# Nanobody design against a bacterial winged helix-turn-helix protein

Target, a bacterial winged helix-turn-helix protein or one domain of it: MNLSLITREAVLAAMAECDHVGRDRFLEIYGFERARRYVLRHDGVHYDSKAIIGVAHRYVTGHPLTAGEFSGGRRTVGRLLTRLGFDVVTDGPR

Starting nanobody (VHH): QVQLVESGGGLVQAEGSLRLSCLVSGDIGSPYILGWYRQAPGKQREFVARIDFFDYGIYADSVRGRFTISKDNSKKTLYLQMGSLQPEDTAVYYCRLDSSRDYWGQGTQVTVSS

Predicted starting complex, target first:
């Protein structure tokens, strides 16, 4: 799975969509669960980092990733978001 | 290549109103988020409000109900209408454009006297 296609503006677009439709509806539409460990924090708003990246893929390729297609862990989603300049915080122990 | 220039700051009495403007020059991509941040002396810069390319606004709790963010795409201008101003709102206010990269204006001073 090549997450390197995900751009900063695609992440911003996914966040804007989440803000617009609401967190629970966003997760339901795209088939993601609430983040268990690593969350994207932006301007005091917390986002489910795996869901955001999955939907950001749609803004680059036209197709969202499903939850089963990639890992939401530190080395995948967390590293990508940090590289794109986003703040990723730990939402507690695992 | 992208420049942000804030204006409209000044001295205002408590309970007064003020409107800040941010002129965005250059070619801004889409998607994007425009926002206002502020920094009081000796404090960390804090989020005030932002508006996305869907025109959806998000506000810090401390300003909700008193401030309104808006934009005029034809004038390439972001606005912050500030009402019911209090001394605690005294700060330098910064415009931000977040897109493929992050751009900041130079800031405009707002001083609220009691």
């Amino acid at each position: 799975m090549n997450l390197s296609l995900i751009t900063r503006e695609a992440v911003l677009a996914a966040m804007a969509e989440c803000d617009h439709v609401g967190r629970d509806r966003f997760l339901e539409i795209y088939g993601f669960e609430r983040a268990r460990r690593y969350v994207l924090r932006h301007d005091g708003v917390h986002y489910d980092s795996k869901a955001i990246i999955g939907v950001a893929h749609r803004y680059v390729t036209g197709h969202p990733l499903t939850a089963g297609e990639f890992s939401g862990g530190r080395r995948t989603v967390g590293r990508l978001l940090t590289r794109l300049g986003f703040d990723v915080v730990t939402d507690g122990p695992r | 290549q992208v420049q942000l220039v804030e204006s409209g700051g000044g001295l205002v009495q408590a309970e007064g109103s003020l409107r800040l403007s941010c002129l965005v020059s250059g070619d801004i991509g889409s998607p994007y988020i425009l926002g206002w941040y502020r920094q009081a002396p000796g404090k960390q810069r804090e989020f005030v409000a932002r508006i996305d390319f869907f025109d959806y606004g998000i506000y810090a709790d401390s300003v909700r109900g008193r401030f309104t963010i808006s934009k005029d795409n034809s004038k390439k201008t972001l606005y912050l209408q500030m009402g019911s101003l209090q001394p605690e709102d005294t700060a330098v206010y910064y415009c931000r454009l977040d897109s493929s990269r992050d751009y900041w204006g130079q800031g405009t001073q707002v001083t609220v006297s009691s």

All structures and outcomes here came from computed predictions of the interface, with no affinities measured. Residues are numbered sequentially along each chain.

## 1. p.Asp98Thr

This CDR3 edit was expected to reduce affinity sharply. The binder's Asp98 had formed a salt bridge with target Arg8 and rested against Leu12, whereas the mutant could not be placed reliably. Neutral threonine probably could not replace the charge pairing, and the starting sequence remained the working design.

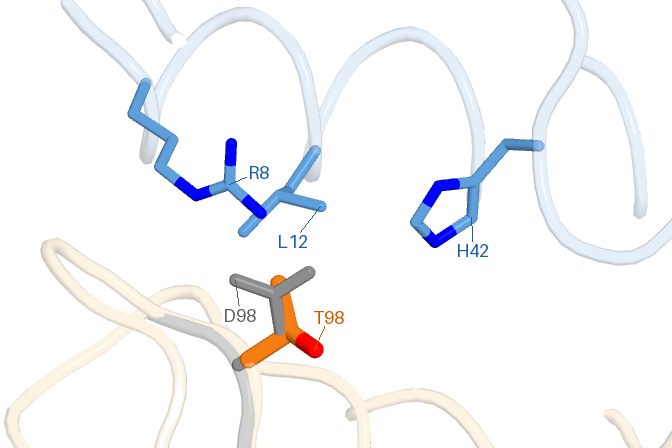
p.Asp98Thr beside target Arg8, Leu12 and His42, with the old side chain gray, the new one orange and target residues blue. Only one of the repeated predictions is pictured each time, with dashes for its possible hydrogen bonds; only those that persist from model to model count as bonds in the text.

## 2. p.Pro31Tyr

A large gain in affinity was predicted for this CDR1 edit, which entered the working design. Tyrosine kept proline's contacts with target Glu9 and Ala13 and also reached Tyr59, plausibly covering more of the helical surface. Elsewhere, binder Ser100 met target Glu9, while binder Ile33 lost contact with target Leu12.

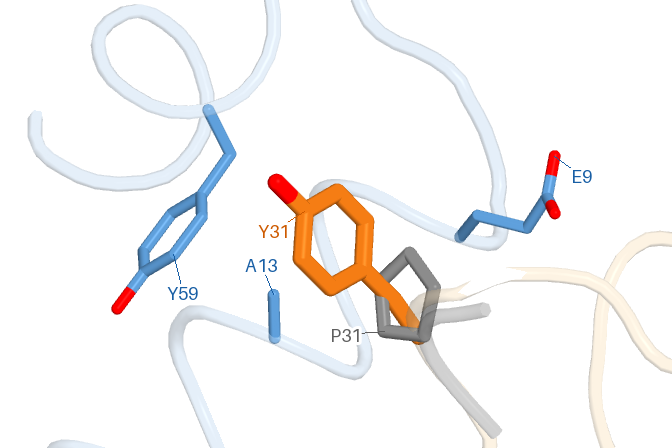
p.Pro31Tyr with target Glu9, Ala13 and Tyr59.

## 3. p.Arg101Gly

Affinity was expected to stay about the same, and the edit was not kept. Neither residue at this CDR3 position touched the target consistently. A new hydrogen bond between the backbone of binder Ser30 and target Glu9 brought no evident benefit.

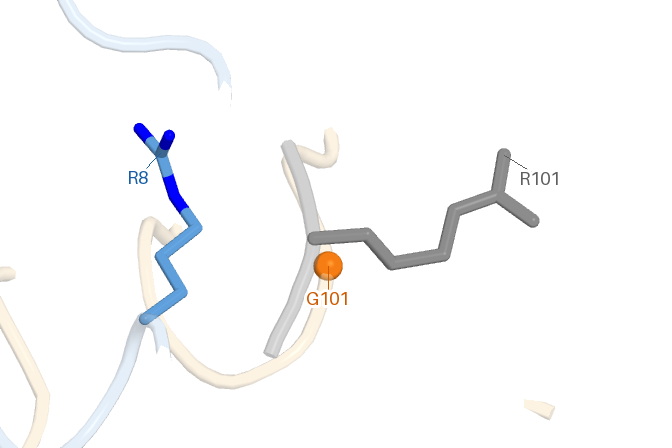
p.Arg101Gly with target Arg8.

## 4. p.Tyr31Asp

The mutant was expected to lose much of its affinity and was discarded. No dependable complex emerged. Aspartate removed the ring that had lain against target Glu9, Ala13 and Tyr59, and its negative charge may also have repelled Glu9.

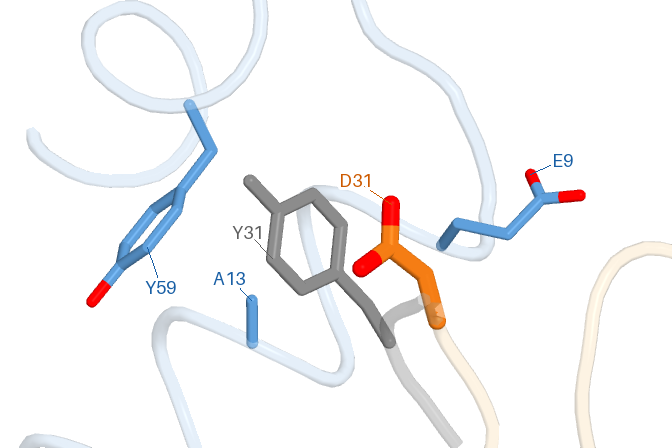
p.Tyr31Asp with target Glu9, Ala13 and Tyr59.

## 5. p.Arg50Asn

Predicted affinity fell steeply with this CDR2 edit, so arginine stayed. Binder Arg50 had made salt bridges to target Asp19 and Asp43, and hydrogen bonds to Tyr47 and to the backbone and side chain of His42. Short, neutral asparagine presumably could not sustain that network, and the mutant's placement was uncertain.

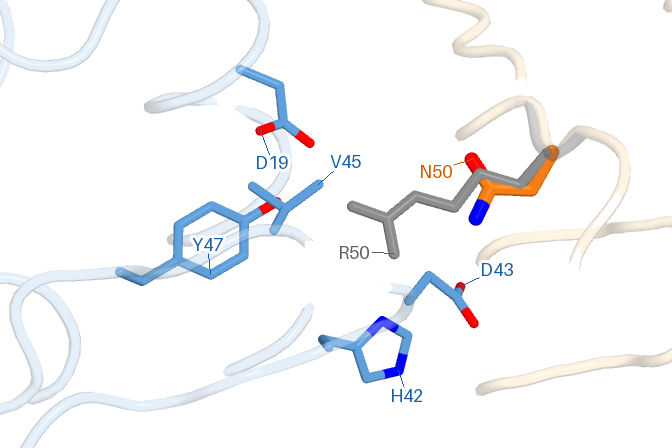
p.Arg50Asn laid onto the earlier design's pose, with target Asp19, His42, Asp43, Val45 and Tyr47.

## 6. p.Arg96Tyr

This CDR3 edit was expected to enhance affinity and joined p.Pro31Tyr in the working design. The binder's Arg96 had sat near the like charge of target Arg8, while tyrosine formed a hydrogen bond with target Asp43. Relief of repulsion and the new bond may both have helped.

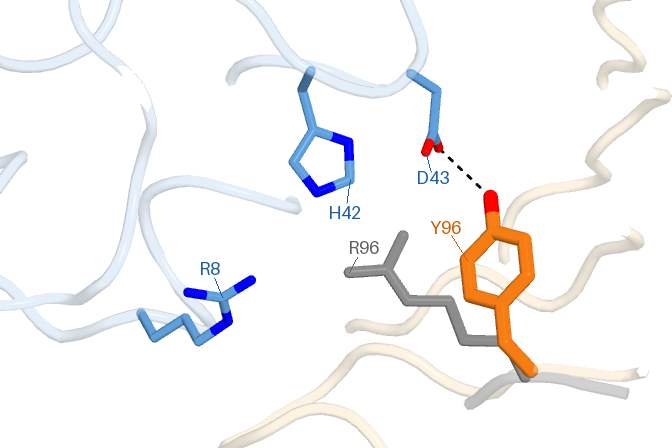
p.Arg96Tyr with target Arg8, His42 and Asp43.

## 7. p.Ser100Arg

A severe reduction in affinity was expected from this CDR3 edit, which was dropped. Serine had rested against target Glu9, but the arginine mutant found no convincing binding position. Although arginine could in principle pair with glutamate, its bulk or the nearby target Arg8 may have interfered.

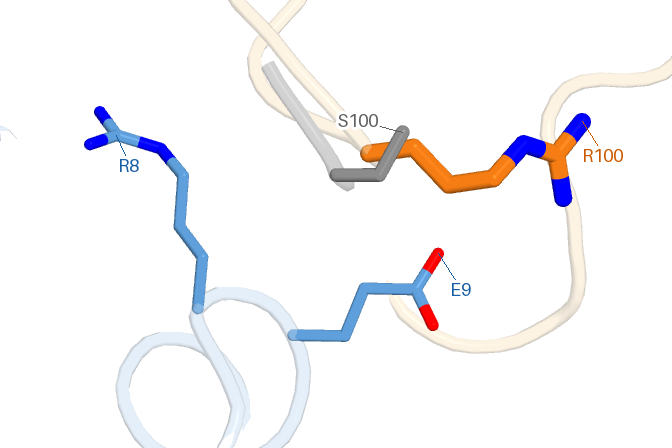
p.Ser100Arg laid onto the earlier design's pose, with target Arg8 and Glu9.

## 8. p.Tyr31Phe

Removing the hydroxyl from this CDR1 residue was expected to reduce affinity greatly, so tyrosine was retained. The mutant gave no reliable complex, suggesting that an aromatic ring alone was insufficient beside target Glu9, Ala13 and Tyr59. The contacts did not explain why, since Tyr31 had shown no hydrogen bond to the target.

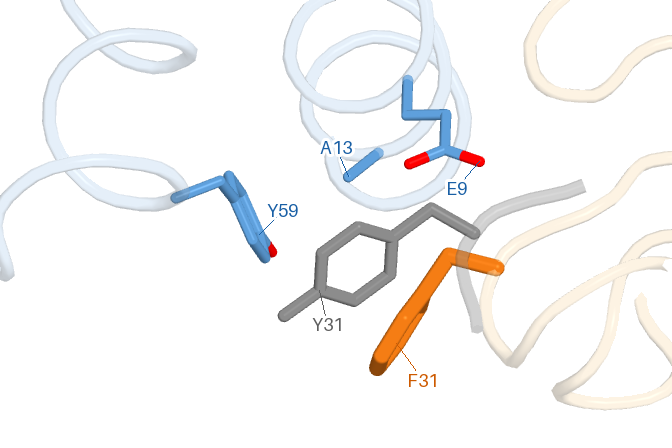
p.Tyr31Phe laid onto the earlier design's pose, with target Glu9, Ala13 and Tyr59.

## 9. p.Ser99Lys

This CDR3 mutant had far lower predicted affinity and was set aside. Serine had only grazed target Arg8, Glu9 and Leu12, whereas lysine lay against Glu9 and formed a salt bridge with it. These contacts left the loss unexplained, but showed that a new charge pair need not improve a design.

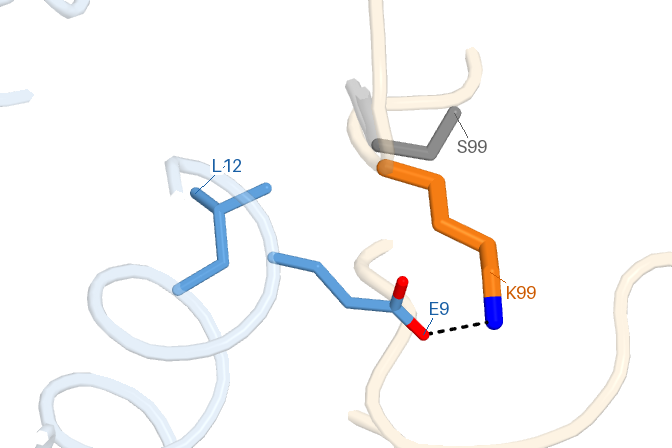
p.Ser99Lys with target Glu9 and Leu12.

## 10. p.Tyr31Gly

Glycine here was expected to reduce affinity markedly, and the working design kept tyrosine. Contacts with target Ala13 and Tyr59 disappeared, leaving only a faint touch on Glu9 and Leu12. Lost surface coverage probably contributed, although the phenylalanine mutant had shown that size was not everything.

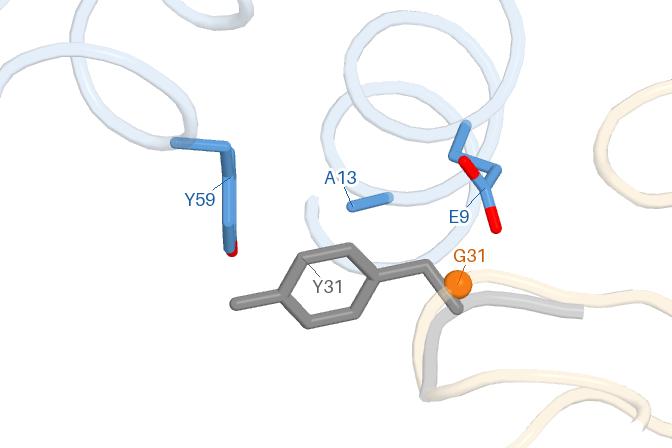
p.Tyr31Gly with target Glu9, Ala13 and Tyr59.

## 11. p.Asp52Glu

Lengthening this CDR2 side chain brought a large expected drop in affinity, and the edit was rejected. Binder Asp52 had fitted against target Ala16 despite lying near the like-charged Asp19. The mutant could not be positioned with confidence, perhaps because glutamate crowded Ala16 or carried its charge closer to Asp19.

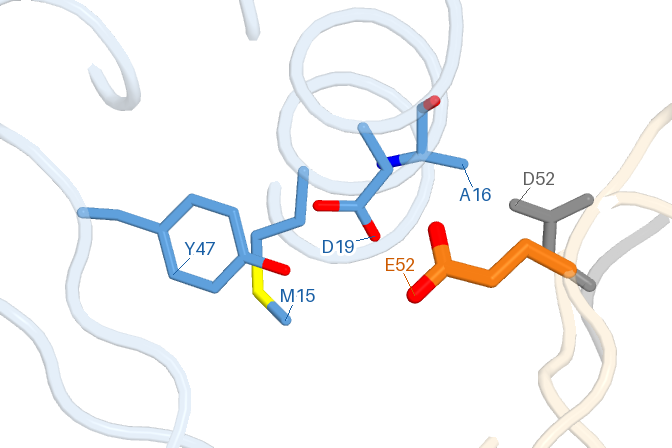
p.Asp52Glu laid onto the earlier design's pose, with target Met15, Ala16, Asp19 and Tyr47.

## 12. p.Tyr56Leu

The prediction for this CDR2 edit was much weaker affinity, so it was not adopted. Tyrosine had leaned on target Asp19, and with leucine no trustworthy complex was obtained. A flat ring with a polar tip may have suited this charged surface better than a branched hydrocarbon.

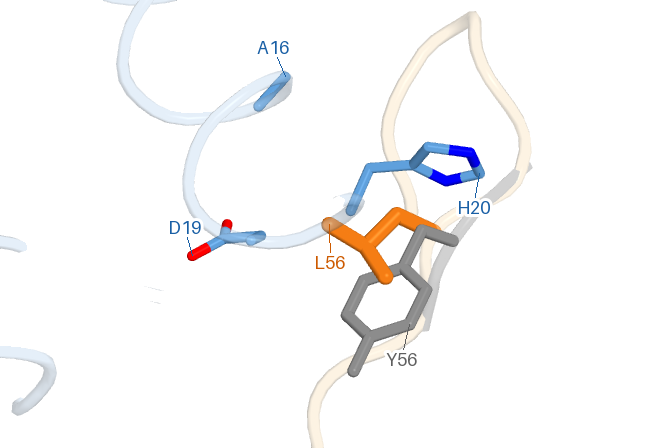
p.Tyr56Leu laid onto the earlier design's pose, with target Ala16, Asp19 and His20.

## 13. p.Phe54Trp

Little change in affinity was expected from this CDR2 edit, and phenylalanine stayed. Tryptophan preserved the contacts with target Ala16 and Glu17 and extended to His20. The site apparently had room for a larger ring without rewarding it.

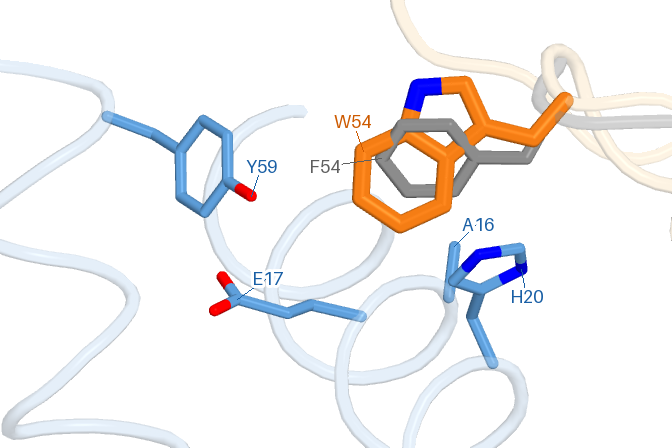
p.Phe54Trp with target Ala16, Glu17, His20 and Tyr59.

## 14. p.Phe53Leu

Leucine at this CDR2 position was expected to reduce affinity substantially and was not carried forward. Phenylalanine had covered target Ala13 and Ala16, whereas leucine merely brushed Ala16. Small alanines leave a shallow patch on a helix, which the broad ring probably filled better.

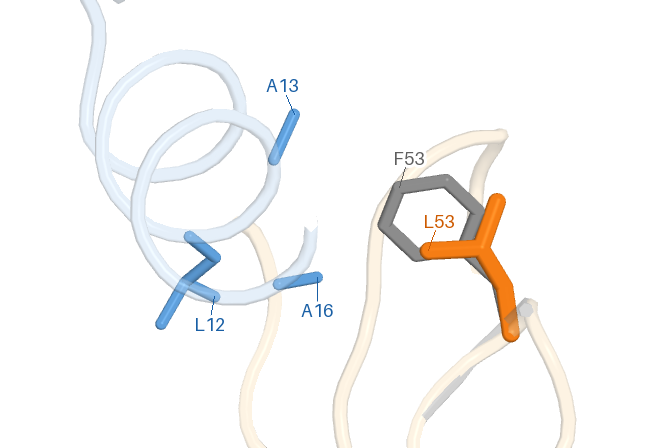
p.Phe53Leu with target Leu12, Ala13 and Ala16.

## 15. p.Asp102Val

Affinity was expected to rise with this CDR3 edit, which was added to the working design. Aspartate had made no lasting target contact, and valine only skimmed target Arg8. So slight a contact did not account for the gain; an effect on the loop's shape was possible.

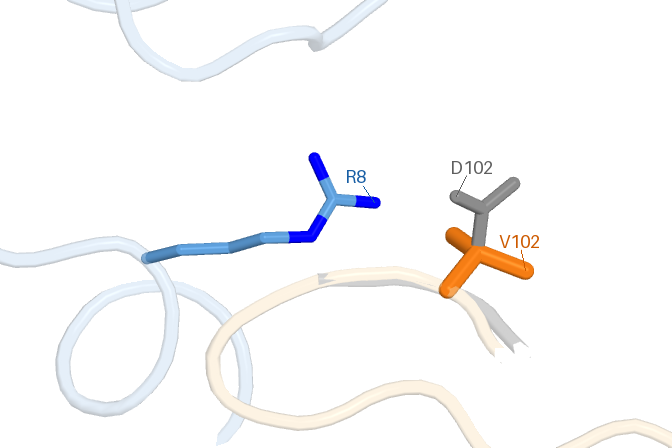
p.Asp102Val with target Arg8.

## 16. p.Ile58Tyr

This CDR2 edit was expected to reduce affinity, so isoleucine remained. It had touched both target Asp19, on a helix, and Val45, on a strand, while tyrosine kept only Val45. The compact branched side chain seemed to fit between them better.

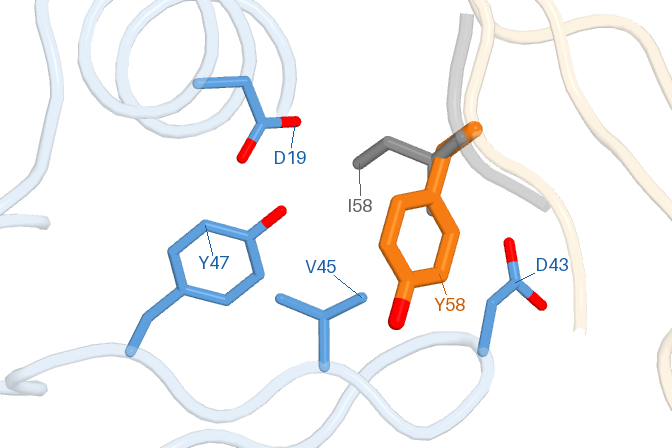
p.Ile58Tyr with target Asp19, Asp43, Val45 and Tyr47.

## 17. p.Ile28Lys

A major loss of affinity was predicted, and this CDR1 edit was left out. Isoleucine had no consistent target contact, and lysine only just reached target Glu9. The interface offered no explanation, though isoleucine may have supported the loop's own structure.

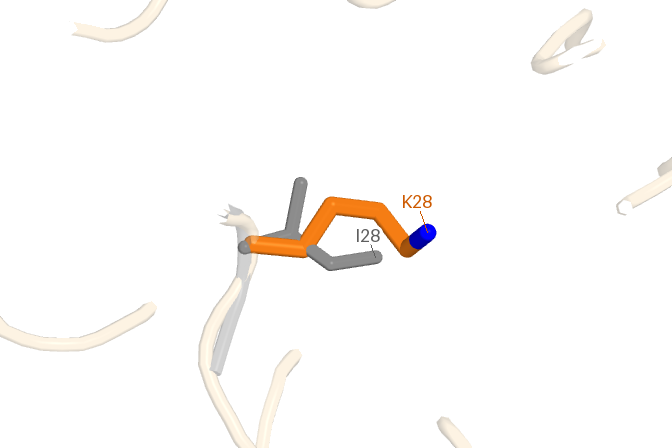
p.Ile28Lys, with no target residue close enough to be drawn.

## 18. p.Arg50Lys

Lysine was expected to reduce affinity, though less than asparagine had, and the working design was unchanged. It kept the salt bridge to target Asp43 and a hydrogen bond to His42, but lost Asp19, Tyr47 and the His42 backbone. Positive charge thus seemed to preserve part of the network, while the whole required arginine's broad guanidinium group.

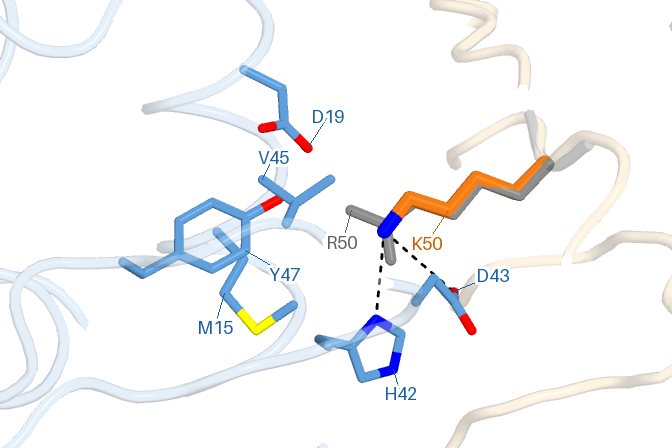
p.Arg50Lys with target Met15, Asp19, His42, Asp43, Val45 and Tyr47.

## The final design and what the target favored

The best design combined p.Pro31Tyr, p.Arg96Tyr and p.Asp102Val. Its interface was modelled with confidence, and it was expected to enhance affinity greatly over the start.

Final nanobody: QVQLVESGGGLVQAEGSLRLSCLVSGDIGSYYILGWYRQAPGKQREFVARIDFFDYGIYADSVRGRFTISKDNSKKTLYLQMGSLQPEDTAVYYCYLDSSRVYWGQGTQVTVSS

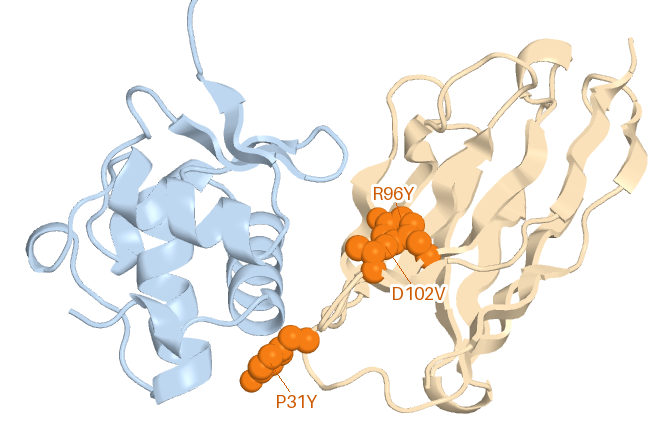
The whole final complex, with the target pale blue, the binder pale orange and side chains that differ from the start as orange spheres.

The predictions favored a polar network around target Asp43. Binder Arg50 tied it to target Asp19, His42 and Tyr47, while binder Tyr96 and framework Tyr37 hydrogen-bonded to Asp43 and framework Phe47 lay against it. Near target Arg8, they favored the binder's acidic Asp98, which also bonded to His42 in the final model, and a neutral residue at 96.

Along the target's helices, the predictions favored binder aromatics: tyrosine specifically at 31, phenylalanine at 53, phenylalanine or tryptophan at 54, and tyrosine at 56. The shorter Asp52 and compact Ile58 fared better than their replacements, and Val102 and Ile28 were preferred for unclear reasons. The changes to avoid were replacing Arg50 or Asp98, trading the rings at 53 and 56 for leucine, and placing long, positive side chains at 28, 99 or 100, even with target Glu9 within reach.